The target is the SPIN-DOC-like zinc-finger domain-containing protein from Araneus ventricosus.

Target sequence: MASGKKKRRTEEENREFNQDWTESFAFICNTDGLLTCLICHEKLGHNKKSNLERHFTTKHTQFADKYPTGDARKKAVDELQKNSQVPC

Starting binder, a nanobody (VHH) numbered sequentially along its chain: QVKLEESGGGLVQAGGSLRLSCAASGSTSSINSMGWFRQAPGKEREFVADIFLLYGSTYYADSVKGRFTIYRDNYKNTVYLQMNSLKPEDTAVYYCNAFSFRLSRSYWGQGTQVTVSS

This is the structural model for those sequences.
């Protein structure tokens, strides 16, 4: 069960943070378990999709306009991660 | 504080080529990407192409892939849009855009008209 415990922790971390939220709303998890906005670096303690979406759409409307959902947003978020030193 | 100056628009026949230029001046160190949007009369502004200045990564709208190429100069203050195989539906005002991640904001040029006649 040792490898199962490690796999369960990884799965729980993955379930708590949905990678689609990175592409959609530009958030990543920190090493402390908080979610960090890649654009403004505000930290949220909730991993609820609606909170991340509300932050993104109300605080970063110009980012959303510049990089529409899909491939453009994915590439912009990838560049944010390269240009940022926020760990996860 | 960032000023964008576009040039290179004009009238061209279908199948022709144009190259647009956008020169950035002012506080350009805060700019992370530069690119192009376009707007035809009575239509919404749409994304065309973008280049991320630090690593040179590019992205294109599906409608222009294989026909348009965005690239930057060696100093990363000017970007170009090479438009080949132009079609009448490419007719629009083309706007240069620069984006700052830190400021979470766009800067826009005044636009340059591209007209493609059939």

All structures and binding outcomes described here were computed rather than measured.

The first round changed L to M at position 54, in the binder's CDR2, where the leucine only grazed target N83. With this mutation in place, predicted binding was about the same as for the starting design, which remained the incumbent. Methionine made the same glancing contact, so trading one hydrophobic side chain for another probably had little to act on.

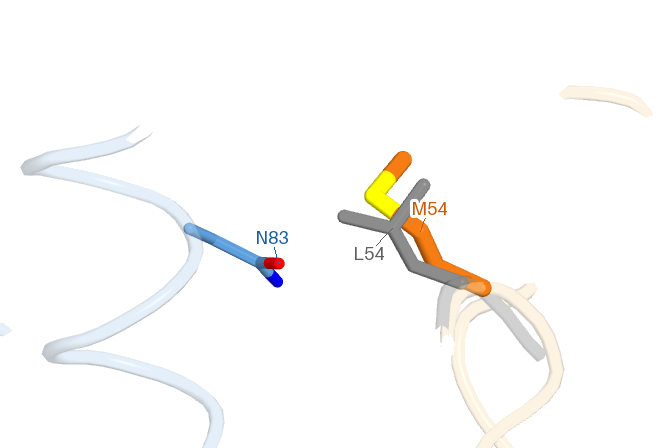
L to M at binder position 54 near target N83, with the old side chain in gray, the new one in orange and target residues in blue. Throughout, dashed lines are the polar contacts of just the one model drawn; a bond that most other predictions lack is treated as absent in the text.

Round 2 changed Y to F at position 59, also in CDR2, where the tyrosine lay against D71, A72 and K75 on a target helix. Predicted affinity for the variant stayed about the same, and the mutation was not kept. Phenylalanine covered the same three residues, suggesting that the tyrosine's hydroxyl contributed little.

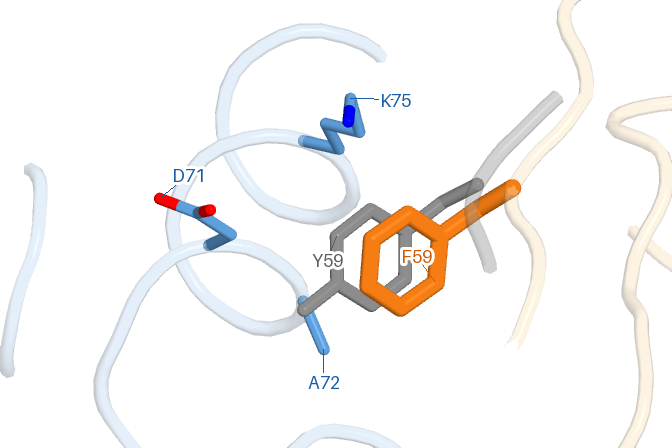
Y to F at binder position 59, with target D71, A72 and K75.

Round 3 changed S to D at position 104 in CDR3, where the serine was hydrogen-bonded to target H60. The predicted consequence was stronger binding, and this design became the incumbent. The aspartate rested against target H60 and Q62, accepted hydrogen bonds from the backbone of T61, Q62 and F63, and bonded to Q62 through its own backbone. Those three residues lie at the start of a helix, where exposed backbone NH groups suit a short acceptor side chain. This capping probably outweighed the packing that binder F37 and N97 lost with target K66.

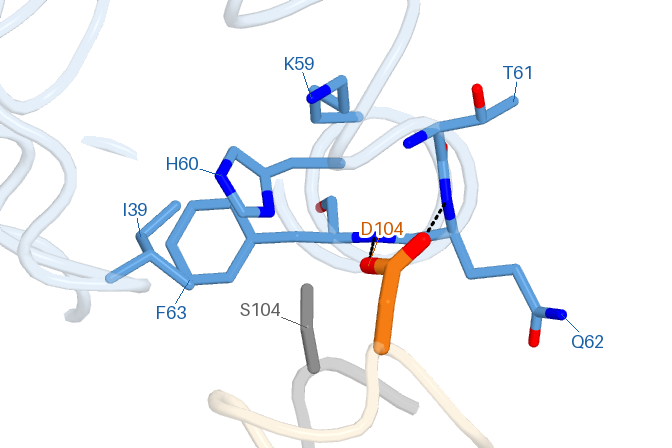
S to D at binder position 104, with target residues including H60, T61, Q62 and F63.

Round 4 combined Y to P at position 55 in CDR2 with R to T at position 105 and S to G at position 106 in CDR3. The tyrosine had leaned on target E79 and K82 and bonded to E79 through its backbone, the arginine had skimmed Q62, and the serine's backbone had bonded to Q62. The bottom line was poorer predicted binding, and all three were dropped.

The threonine and glycine kept the earlier contacts, but the proline met only target N83. Binder F52 came away from target K75, and binder F99 and F101 from target Y67, although binder F37 and N97 regained their packing with K66. Proline has no backbone NH to donate and restricts loop shape, making it a plausible cause, but it was not tested alone.

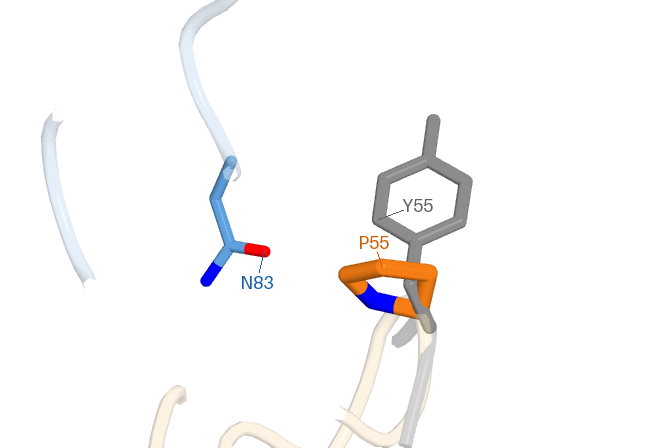
Y to P at binder position 55 with target N83, the old binder laid onto the new pose.

Round 5 changed D to W at position 50 in CDR2. The aspartate formed a salt bridge with target K66 and a hydrogen bond with Y67. Introduced into this binder, the mutation was a large setback for predicted binding and was discarded. The variant could not be placed reliably on the target. Tryptophan presumably both removed the lysine's charge partner and crowded a site that suited a small polar group.

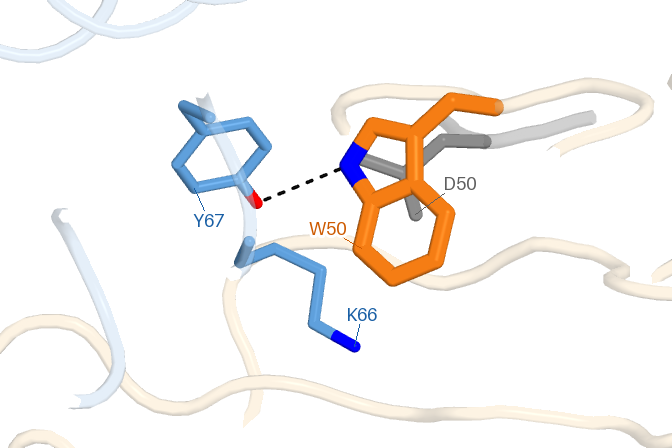
D to W at binder position 50, with target K66 and Y67.

Round 6 changed Y to W at position 59, replacing the ring that lay on target D71, A72 and K75. The variant was predicted to bind the target about as well as the incumbent, which stayed in place. Tryptophan kept A72 and K75 and reached Y67 instead of D71, while binder D50 lost its hydrogen bond to target Y67. With three aromatic residues performing alike, this surface seemed indifferent to the kind of ring.

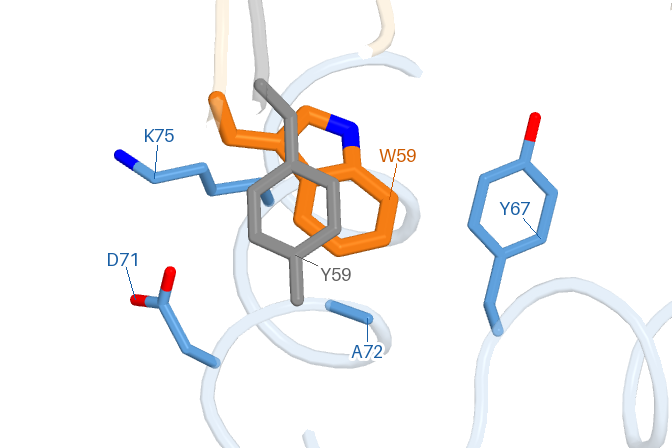
Y to W at binder position 59, with target Y67, D71, A72 and K75.

Round 7 changed T to V at position 58 in CDR2, where the threonine had only marginal contact with target K75. With valine in place, modelled binding was about the same as for the incumbent, and threonine was retained. The contact stayed marginal, so exchanging a hydroxyl for a methyl group probably went unnoticed by the target.

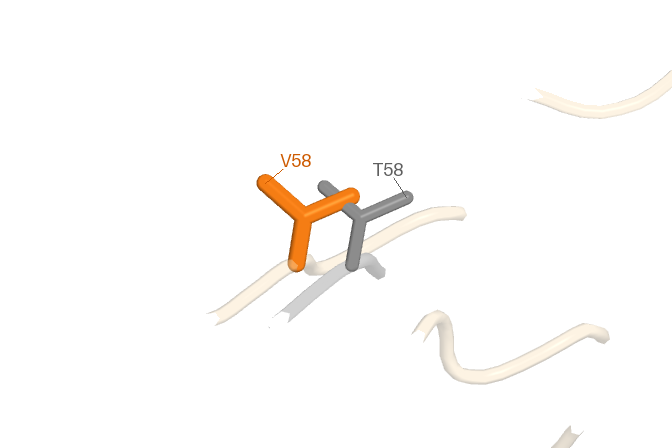
T to V at binder position 58, with no target residue close enough to be drawn.

Round 8 changed F to Y at position 99 in CDR3, where the phenylalanine nestled among target Q62, F63, K66 and Y67. Predicted affinity for the variant went down, and it was set aside. Tyrosine kept the first three contacts and added a hydrogen bond to the backbone of target F63, but lost Y67. The site may have had too little room for a longer side chain with a polar tip, and the new bond did not compensate.

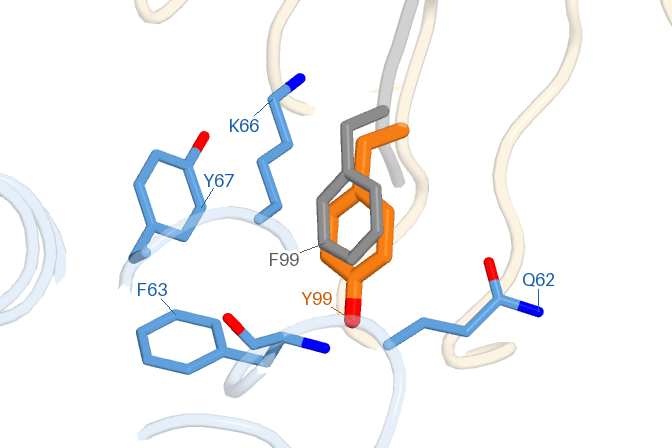
F to Y at binder position 99, with target Q62, F63, K66 and Y67.

Round 9 changed F to K at position 101 in CDR3. This phenylalanine sat against target F63, Y67 and L80. The computed consequence was greatly weakened binding, and the incumbent stood. No trustworthy bound arrangement emerged for the variant. Those three target residues form a largely hydrophobic patch, and lysine would likely have given up the ring's packing while bringing a charge that is costly to bury.

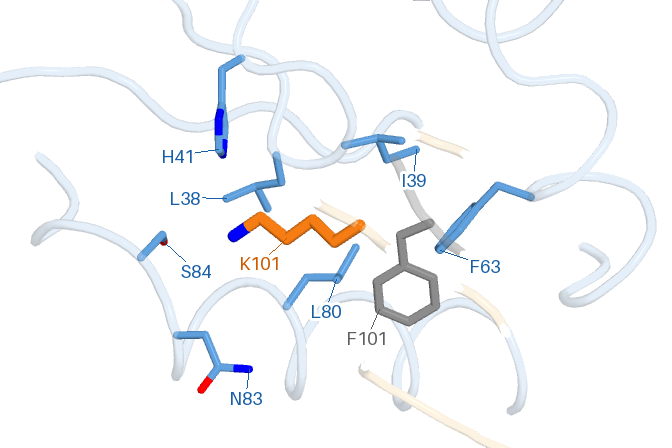
F to K at binder position 101, with target residues including L38, I39, F63 and L80.

Round 10 changed D to Y at position 104, where the aspartate touched target H60 and Q62 and bonded to the backbone of T61, Q62 and F63. The bottom line was far poorer predicted binding, so aspartate stayed. The variant's position on the target was too uncertain to assign contacts. A bulky ring probably could neither fit against the start of the helix nor reproduce the short side chain's hydrogen bonds.

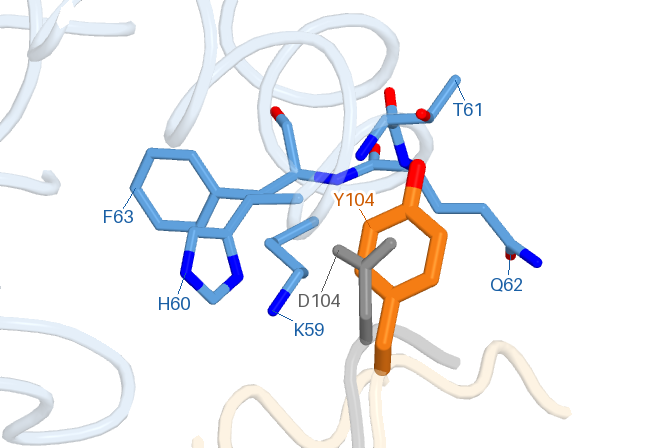
D to Y at binder position 104 with target K59 through F63, the variant laid onto the earlier design's pose.

Round 11 changed R to Y at position 105, where the arginine brushed target Q62. Introduced into the incumbent, this was a neutral change for predicted binding and was not carried forward. Tyrosine touched Q62 just as lightly. Although next to the sensitive position 104, this side chain apparently took little part in the interface.

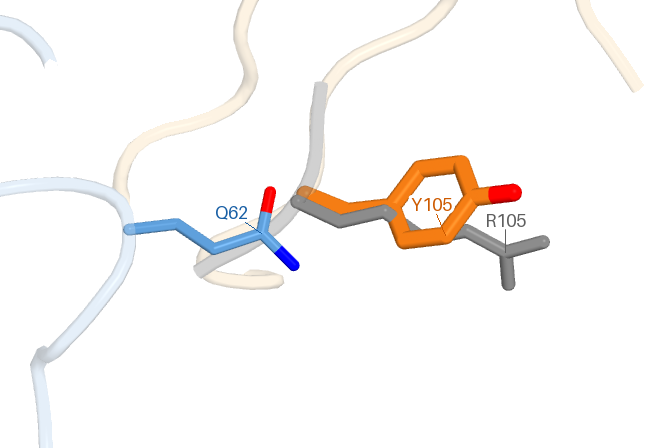
R to Y at binder position 105, with target Q62.

Round 12 changed Y to H at position 55, where the tyrosine lay along target E79 and K82 and bonded to E79 through its backbone. The variant was predicted to bind the target better and became the incumbent. Histidine stayed against both residues and used its side chain to hydrogen-bond to E79, while binder D50 lost its bond to target Y67. A donor able to reach the target's carboxylate probably suited this acidic stretch better than tyrosine had.

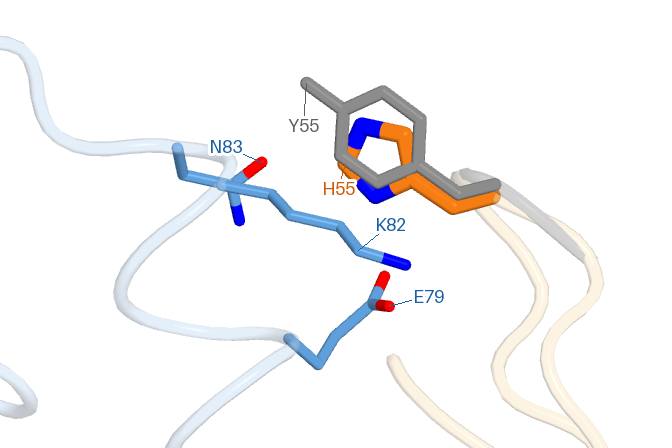
Y to H at binder position 55, with target E79, K82 and N83.

Round 13 changed F to L at position 99, again replacing the ring among target Q62, F63, K66 and Y67. With leucine in place, predicted binding was stronger than for the incumbent, and the mutation was adopted. Leucine kept all four contacts. Elsewhere, binder S33 gained a hydrogen bond to target K66, binder F37 settled against that lysine, and binder D50 recovered its bond to target Y67. Taken with the tyrosine result, this suggested that a compact nonpolar side chain let its neighbors close in on the helix.

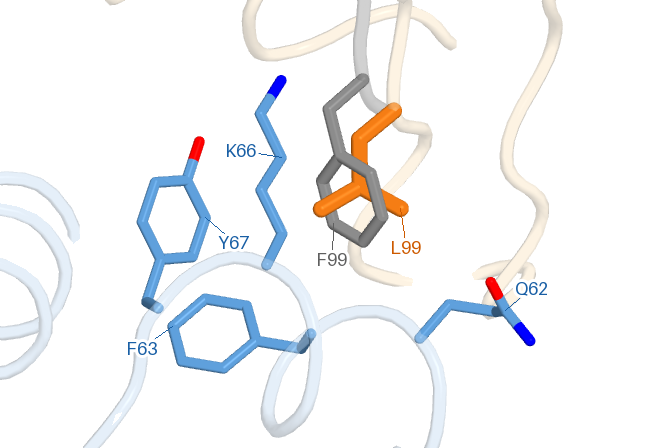
F to L at binder position 99, with target Q62, F63, K66 and Y67.

Round 14 changed L to K at position 54, where the leucine now lay at the fringe of target E79 and N83. Predicted affinity for the variant stayed about the same, and leucine was kept. Lysine touched both residues only faintly and formed no salt bridge with E79, suggesting that a nearby opposite charge was not enough without suitable geometry.

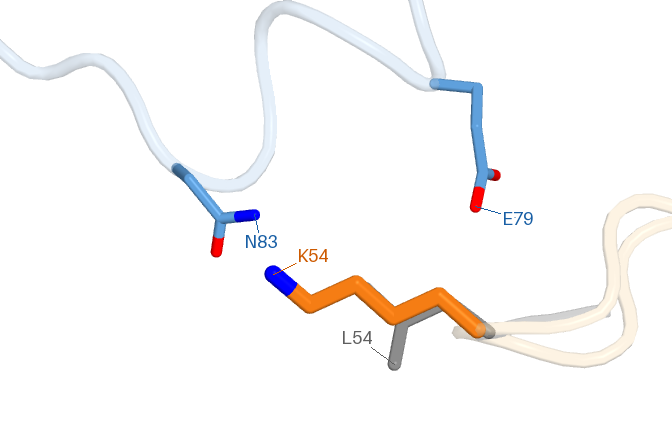
L to K at binder position 54, with target E79 and N83.

Round 15 changed L to V at position 54, shortening the side chain that grazed target E79 and N83. The predicted consequence was preserved binding, with no change of incumbent. Valine made the same slight contacts. As methionine and lysine had also made little difference, this side chain was probably mostly exposed to solvent.

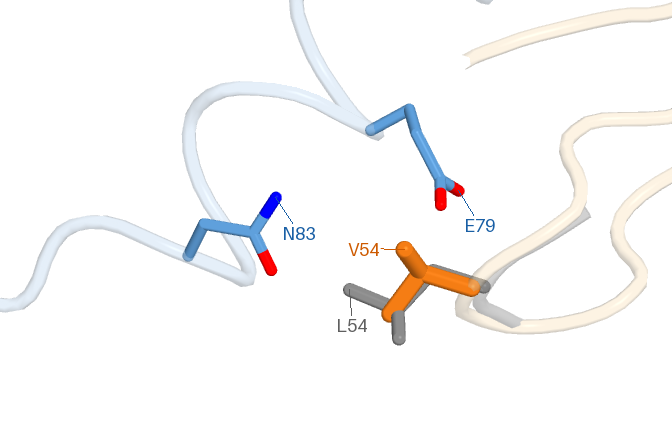
L to V at binder position 54, with target E79 and N83.

Round 16 combined H to K at position 55, S to A at position 100 in CDR3, and D to N at position 104. The histidine had lain against target E79 and K82, bonding to E79 through both side chain and backbone. The serine had no consistent target contact, and the aspartate had touched H60, T61 and Q62 while bonding to the backbone of T61, Q62 and F63. The bottom line was improved predicted binding, and all three mutations were kept.

The lysine formed a salt bridge with target D78, lay along D78 and E79, bonded to the backbone of D78 and Q81, and retained the backbone bond to E79. The alanine made no lasting contact. The asparagine stayed against target H60 and Q62 and bonded to the backbone of T61 and Q62, exchanging the F63 bond for one to the T61 side chain. Binder L54 gained a backbone bond to target E79, and binder R102 reached target C40. Binder S57 lost its bonds to target E79 and K82, and binder L99 lost contact with target F63. The new salt bridge was a plausible contributor, but no variant separated the three mutations.

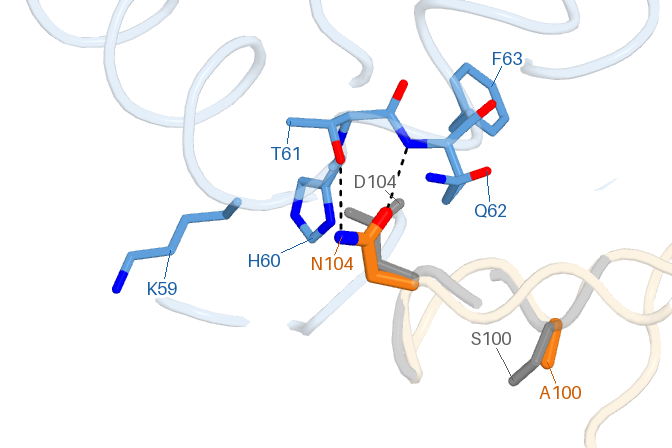
D to N at binder position 104 and S to A at position 100, with target K59 through F63.

That design was the best overall, with a confidently modelled interface and far better predicted binding than the start. Its net mutations were Y to K at position 55, F to L at position 99, S to A at position 100 and S to N at position 104.

Final sequence: QVKLEESGGGLVQAGGSLRLSCAASGSTSSINSMGWFRQAPGKEREFVADIFLLKGSTYYADSVKGRFTIYRDNYKNTVYLQMNSLKPEDTAVYYCNALAFRLNRSYWGQGTQVTVSS

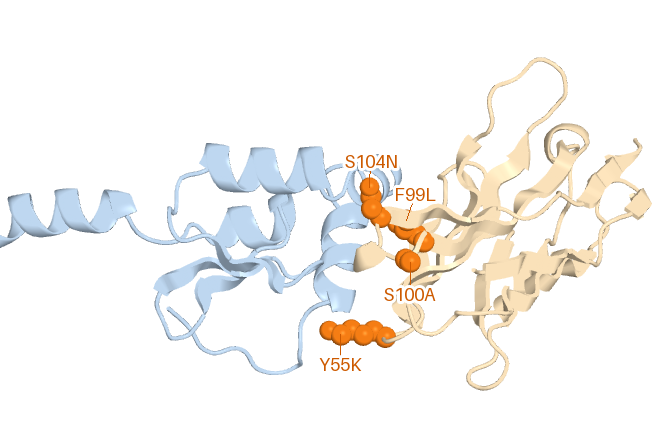
The final complex, with the target in pale blue, the binder in pale orange and the side chains that differ from the start as orange spheres.

The predictions favored a binder that engaged three neighboring parts of this target. At the center, target K66 and Y67 were held by an acidic residue at binder position 50, supported by hydrogen bonds from binder S33 and N97 and packing from binder F37 and F52. Beside them, a compact hydrophobic residue suited binder position 99, with leucine preferred to phenylalanine and tyrosine worse than either. Phenylalanine at binder position 101 covered the patch of target F63, Y67 and L80.

At the helix start around target T61 and Q62, the predictions favored a short hydrogen-bond acceptor at binder position 104. Aspartate helped on its own, and asparagine served in the best combination. Near target D78 and E79, they favored a hydrogen-bond donor at binder position 55, either histidine or, as part of that same combination, lysine.

The substitutions tried at binder positions 54, 58 and 105 made little predicted difference, nor did the choice of aromatic ring at 59. The changes most clearly disfavored were a bulky ring at position 50 or 104 and a charged lysine at 101, with proline at 55 also suspect.